Biochemist: What surface of the target does the binder cover?

Structural biologist: A largely helical patch of aromatic and basic side chains on a hemerythrin-like domain-containing protein from Sphingomonas. Every structure and binding outcome here is computed, not measured.

Biochemist: The target sequence is MRALMQEHRALCEAPSPDSQALGHIRWRLAHCSRQRMTFLHDVVFAAAERHADVPGAADMLSYKAALPAYRQRISTFLARWPMDAIIAEWNLYRAESARFRPQIHRMLQTEDLFLSRLESGLATSGRIEPQRPTIALQAR

The starting antibody Fv is VH: QVQLVESGGNVVQPGRSLRLSCTASGFTFSSYTMHWVRQAPDKGLEWVAIISYNGGMNFYADSVKGRFTISRDNSKDTLYLQMNSLRAEDTAVYYCAKDLEALDYSGVMDVWGQGTTVTVSS VL: DIQMTQSPSTLSASVGDRVTITCRASQSINKELAWYQQKPGKAPKLLIYKASTLQSGVPSRFSGSGSGTEFTLTISGLQPDDFATYYCQQSRDGFTFGQGTKVEIK

Where do they meet?

Structural biologist: Numbering runs sequentially along each chain, and residues without VH or VL are the target's. VH Ile50, Met57 and Phe59 and VL Phe95 gather around Trp27. VH Tyr105 hydrogen-bonds to His31, and VH Asp104 forms a salt bridge with Arg34.

Biochemist: Is VH S52D/N58T with VL D93M bad news for binding?

Structural biologist: Yes, predicted binding suffers badly. The original residues make little or no contact, yet the mutant has no reliable pose, so the contacts leave the drop unexplained. We keep the starting design as the template, our best so far.

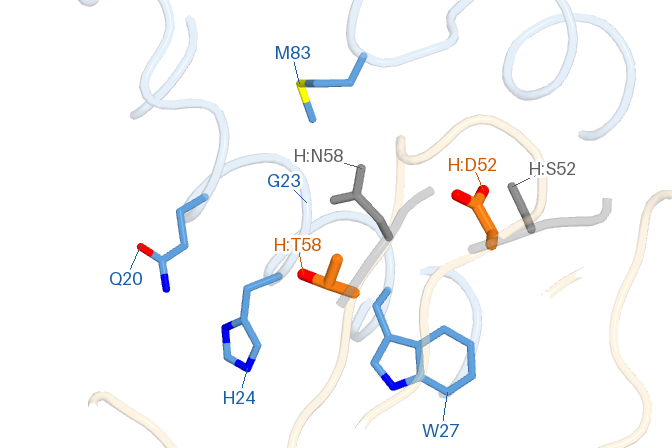
VH N58T and S52D near Gly23, His24 and Trp27, with old side chains gray, new ones orange and target residues blue. Each close-up shows one of several predicted models, with close polar atoms joined by dashes; a bond that most other predictions lack is treated as absent in the text.

Biochemist: Does VH G55N/G56Y/F59I favour binding or disfavour it?

Structural biologist: The prediction plainly disfavours it. In the template, the backbones of VH Gly55 and Gly56 bond to Met83 and Arg26, while VH Phe59 lies against His24 and Trp27. The mutant's placement is uncertain; crowding at the glycines or losing the ring could be responsible.

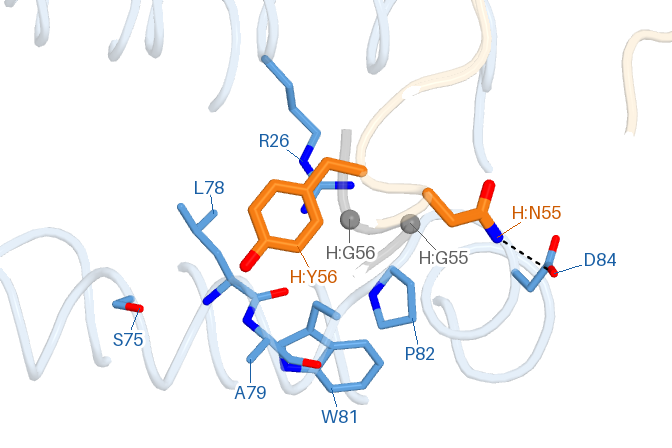
VH G56Y and G55N near Arg26, Leu78 and Pro82.

Biochemist: What's the verdict on VH G55M/Y105N with VL D93L?

Structural biologist: Unfavourable: much weaker predicted binding, with no dependable pose. Asparagine lacks the reach and flat face that VH Tyr105 offers His31, though either other replacement may also hurt.

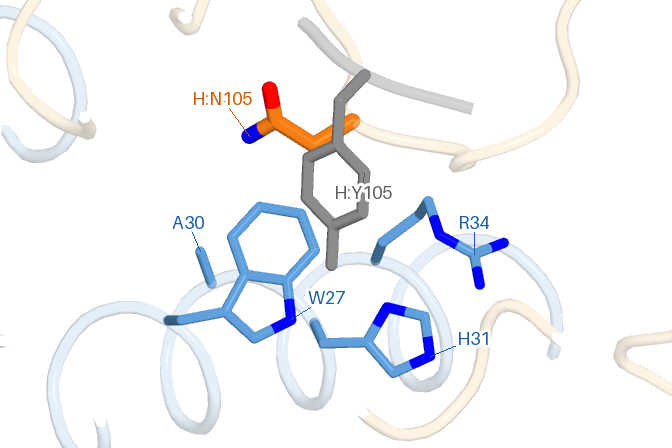
VH Y105N near His31 and Arg34.

Biochemist: Summarise the consequence of VH Y53L/M57D with VL G94D.

Structural biologist: Sharply reduced predicted binding, and no settled pose. VH Tyr53 and VL Gly94 only graze the target, but VH Met57 rests on Arg26, Trp27 and Ala30. Burying aspartate's charge there could be costly.

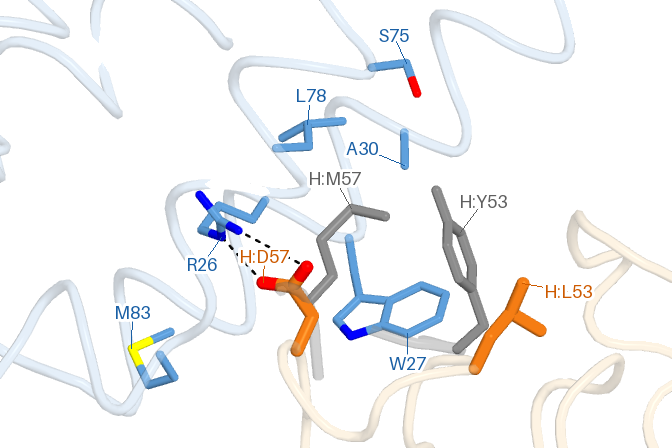
VH M57D and Y53L near Arg26, Trp27 and Ser75.

Biochemist: What would you expect VH G56L/D104N/S106N to do to binding?

Structural biologist: Probably weaken it greatly. The mutant cannot be placed with confidence. It removes the charge that pairs VH Asp104 with Arg34 and adds bulk where VH Gly56 meets Arg26; either might matter.

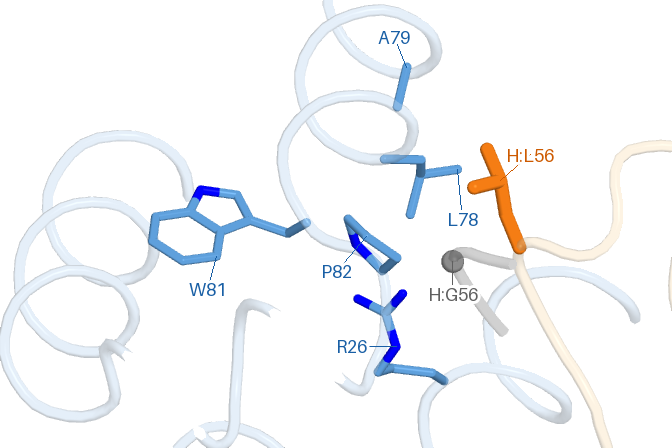
VH G56L near Arg26, Leu78 and Trp81.

Biochemist: Were the binder to carry VH F59W with VL S91T, how would it fare?

Structural biologist: Likely on par with the template. The larger ring keeps His24 and Trp27 and reaches Arg28, while VL residue 91 trades a glancing contact with His31 for one with Arg34. Neither replacement is kept.

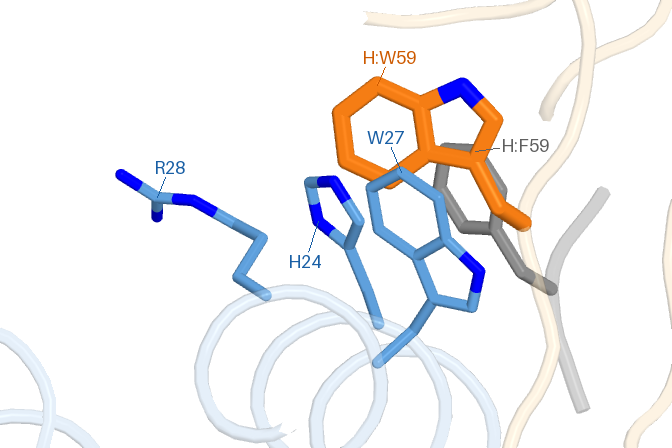
VH F59W near His24, Trp27 and Arg28.

Biochemist: Is VH N54Y/Y105W with VL G94A bad news?

Structural biologist: Yes, modelled binding falls steeply, leaving no trustworthy pose. Tryptophan is aromatic but lacks the hydroxyl of VH Tyr105, a partner of His31. Still, all three side chains grow, so crowding could arise elsewhere.

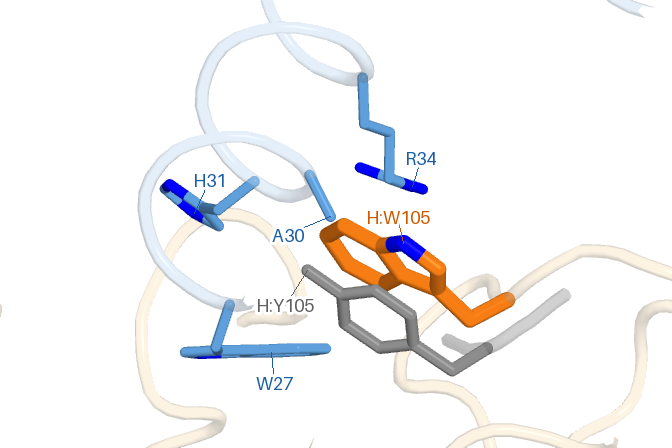
VH Y105W near Trp27, His31 and Arg34.

Biochemist: Does VH N54H/M57I/N58T favour binding or disfavour it?

Structural biologist: The prediction strongly favours it, and this becomes the template. VH His54 settles onto Leu78 and Ala79, which asparagine only skimmed. VH Ile57 keeps methionine's partners and adds Leu78, while VH Thr58 stays peripheral. Hydrogen bonds also appear from VH Tyr53 to Ser75 and from the VL Ser91 backbone to Arg34. Better cover of the nonpolar patch around Leu78 plausibly helps, though no replacement is isolated.

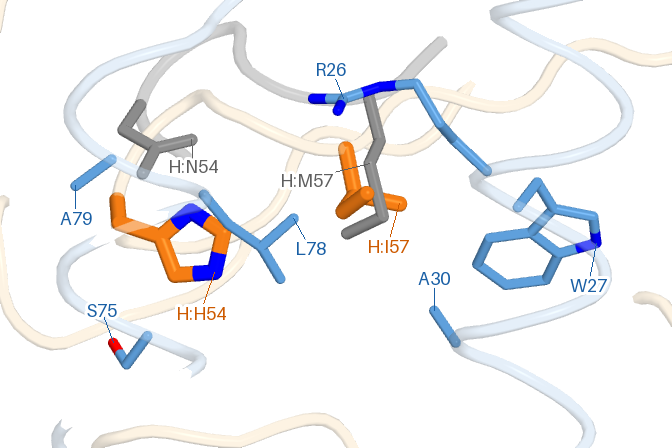
VH M57I and N54H near Trp27, Leu78 and Ala79.

Biochemist: What's the verdict on VH Y105E with VL R92S/D93T?

Structural biologist: Unfavourable: far weaker predicted binding. VH Tyr105 now lies against Trp27 and Arg34, whereas glutamate manages only a backbone bond to Arg34. The VL contacts with His31 persist, so the missing ring is the likelier cause.

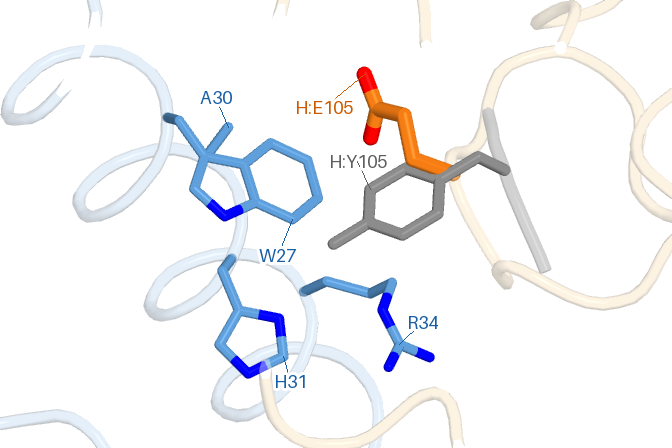
VH Y105E near Trp27, His31 and Arg34.

Biochemist: Summarise the consequence of VH F59W/D104E with VL S91N.

Structural biologist: Plainly enhanced predicted binding, so we carry all three forward. In the template, VH Asp104 pairs with Arg71. The longer glutamate keeps that salt bridge and also leans on Arg34, and the VH Leu103 backbone gains a bond to Arg71. VH Trp59 adds His24 to its Trp27 contact, while VL residue 91 keeps its backbone bond.

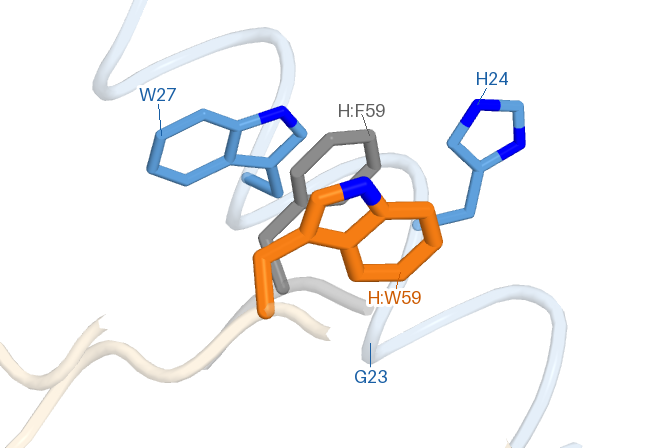
VH F59W near Gly23, His24 and Trp27.

Biochemist: What would you expect from VH Y53I/Y105M with VL R92E?

Structural biologist: Probably much weaker binding. Both tyrosines' hydrogen bonds, to Ser75 and His31, disappear, and VH Met105 holds only Trp27. The pose shifts, drawing VH Ile57 off Ala30 and Leu78. New bonds, including those from VL Glu92 to His31 and Gln35, apparently cannot compensate.

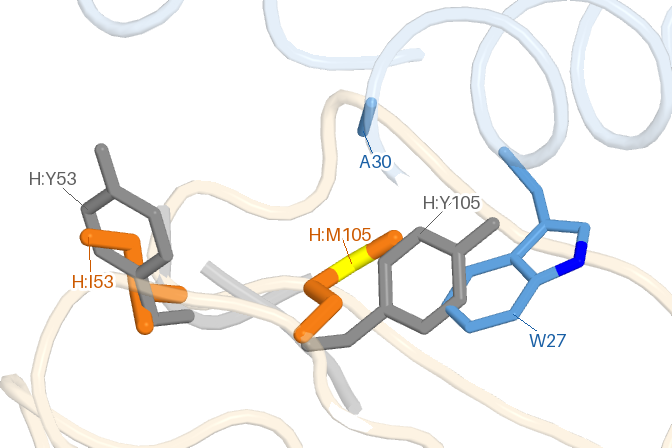
VH Y105M and Y53I near Trp27 and Ala30, with the old binder laid onto the new pose.

Biochemist: How would a binder carrying VH L103M/Y105S/S106W fare?

Structural biologist: Likely far worse than the template. VH Ser105 bonds to His31 through its backbone but loses tyrosine's packing, and VH Met103 lets go of Arg71. VH Trp106 lies on Arg34 in place of a backbone bond, while VH Ile57 slips off Ala30 and Leu78. A neighbouring ring seems a poor substitute for the tyrosine.

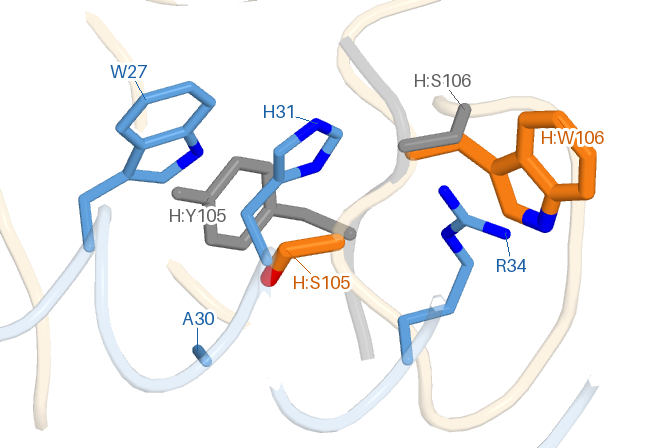
VH Y105S and S106W near Trp27, His31 and Arg34, with the old binder laid onto the new pose.

Biochemist: Is VH W59F with VL N91S bad news?

Structural biologist: No, the predicted news is neutral, and the template stays. VH Phe59 keeps Trp27 without His24, and VL Ser91 loses the bond to Arg34. Since this undoes two of the last three accepted replacements, the remaining one, VH D104E, probably supplies that gain.

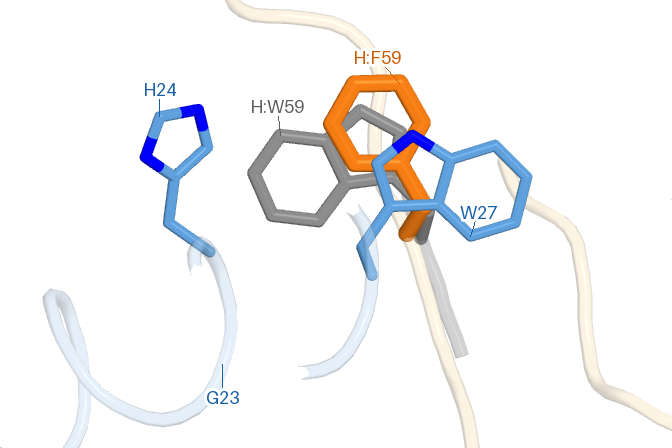
VH W59F near His24 and Trp27.

Biochemist: Does VH G56R/L103P favour binding or disfavour it?

Structural biologist: The prediction heavily disfavours it and yields no convincing pose. Both original residues bond through their backbones, to Arg26 and Arg71 respectively. Arginine brings bulk and like charge near Arg26, and proline may distort its loop.

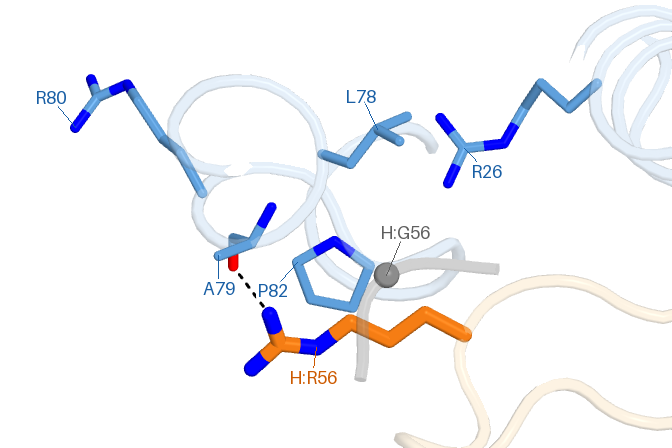
VH G56R near Arg26, Leu78 and Arg80.

Biochemist: What's the verdict on VH S52L with VL N91T?

Structural biologist: Favourable: much stronger predicted binding, making this the template. VH Leu52 brushes Trp27 and Ala30, where serine had no steady contact, and VL Thr91 keeps the backbone bond to Arg34. VH Tyr53 now packs against Ser75 instead of bonding to it, VH Ile57 leaves Ala30, and VL Arg92 releases His31. Leucine may fill a nonpolar gap, but these contacts hardly explain so large a gain.

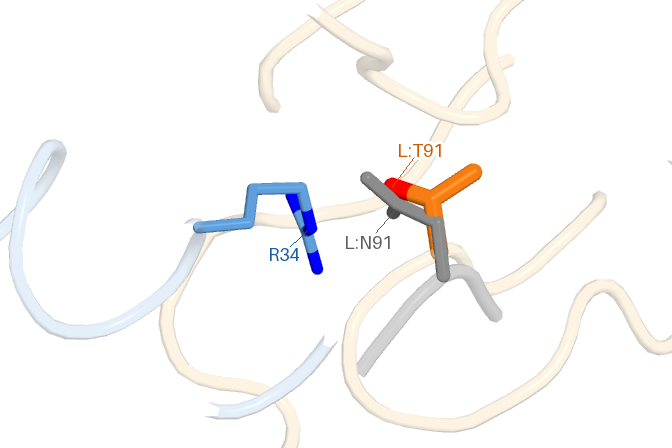
VL N91T near Arg34.

Biochemist: Summarise the consequence of VH L52M/G56V.

Structural biologist: Clearly reduced predicted binding. VH Val56 gains Leu78, Trp81 and Pro82 but gives up glycine's bond to Arg26, and VH Met52 grazes only Ala30. Although VH Tyr53 bonds to Ser75 again, the salt bridge from VH Glu104 to Arg71 goes. The added packing seems not to repay those losses.

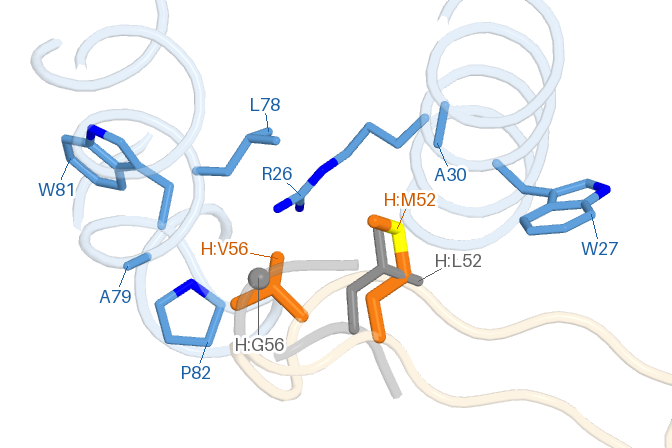
VH G56V and L52M near Arg26, Ala30, Leu78 and Trp81.

Biochemist: What would you expect from VH Y105P with VL D93P/F95W?

Structural biologist: Probably far weaker binding. VH Pro105 offers just a backbone bond to Arg34, without tyrosine's packing or its bond to His31. VL Pro93 and Trp95 both meet Trp27, but VH Leu103 and VL Thr91 lose their bonds to Arg71 and Arg34. The missing ring and stiffened loops are plausible causes.

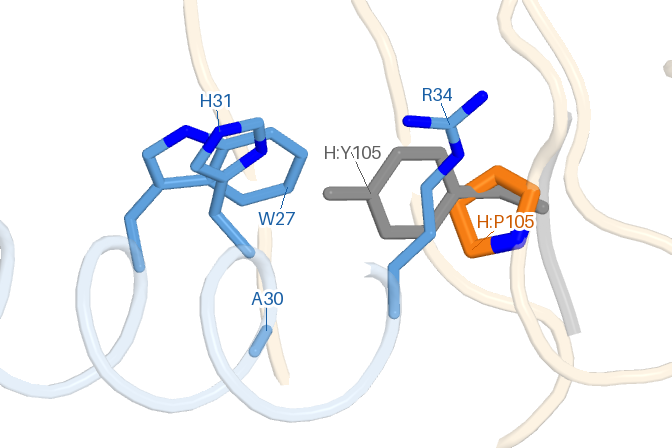
VH Y105P near Trp27, His31 and Arg34.

Biochemist: Which design comes out best overall?

Structural biologist: The one carrying VH S52L/N54H/M57I/N58T/F59W/D104E and VL S91T, with a confidently modelled interface and far better predicted binding than the start. Its sequence is VH: QVQLVESGGNVVQPGRSLRLSCTASGFTFSSYTMHWVRQAPDKGLEWVAIILYHGGITWYADSVKGRFTISRDNSKDTLYLQMNSLRAEDTAVYYCAKDLEALEYSGVMDVWGQGTTVTVSS VL: DIQMTQSPSTLSASVGDRVTITCRASQSINKELAWYQQKPGKAPKLLIYKASTLQSGVPSRFSGSGSGTEFTLTISGLQPDDFATYYCQQTRDGFTFGQGTKVEIK

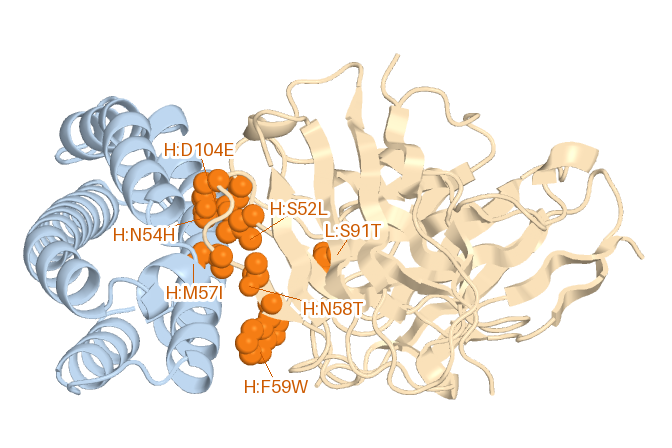
The whole final complex, with the target pale blue, the binder pale orange and side chains that differ from the start as orange spheres.

Biochemist: So what does this target want from a binder?

Structural biologist: The predictions favour nonpolar cover for Trp27: VH Ile50, Leu52 and Ile57, VL Phe95, and either phenylalanine or tryptophan at VH 59. VH His54 and Ile57 extend that cover to Leu78. The arginines suit acidic partners, VH Glu104 for Arg71 and VL Glu32 for Arg34, along with backbone bonds. VL 91 tolerates several small polar residues.

The predictions also favour keeping VH Tyr105, whose ring spans Trp27 and Arg34 while it bonds to His31, and VH Gly56, whose backbone meets Arg26. Every mutant altering either fares worse, though always with other replacements alongside. On that evidence, avoid a side chain at VH 56, anything but tyrosine at VH 105 and, more tentatively, a charge at VH 57 or prolines in the contacting loops.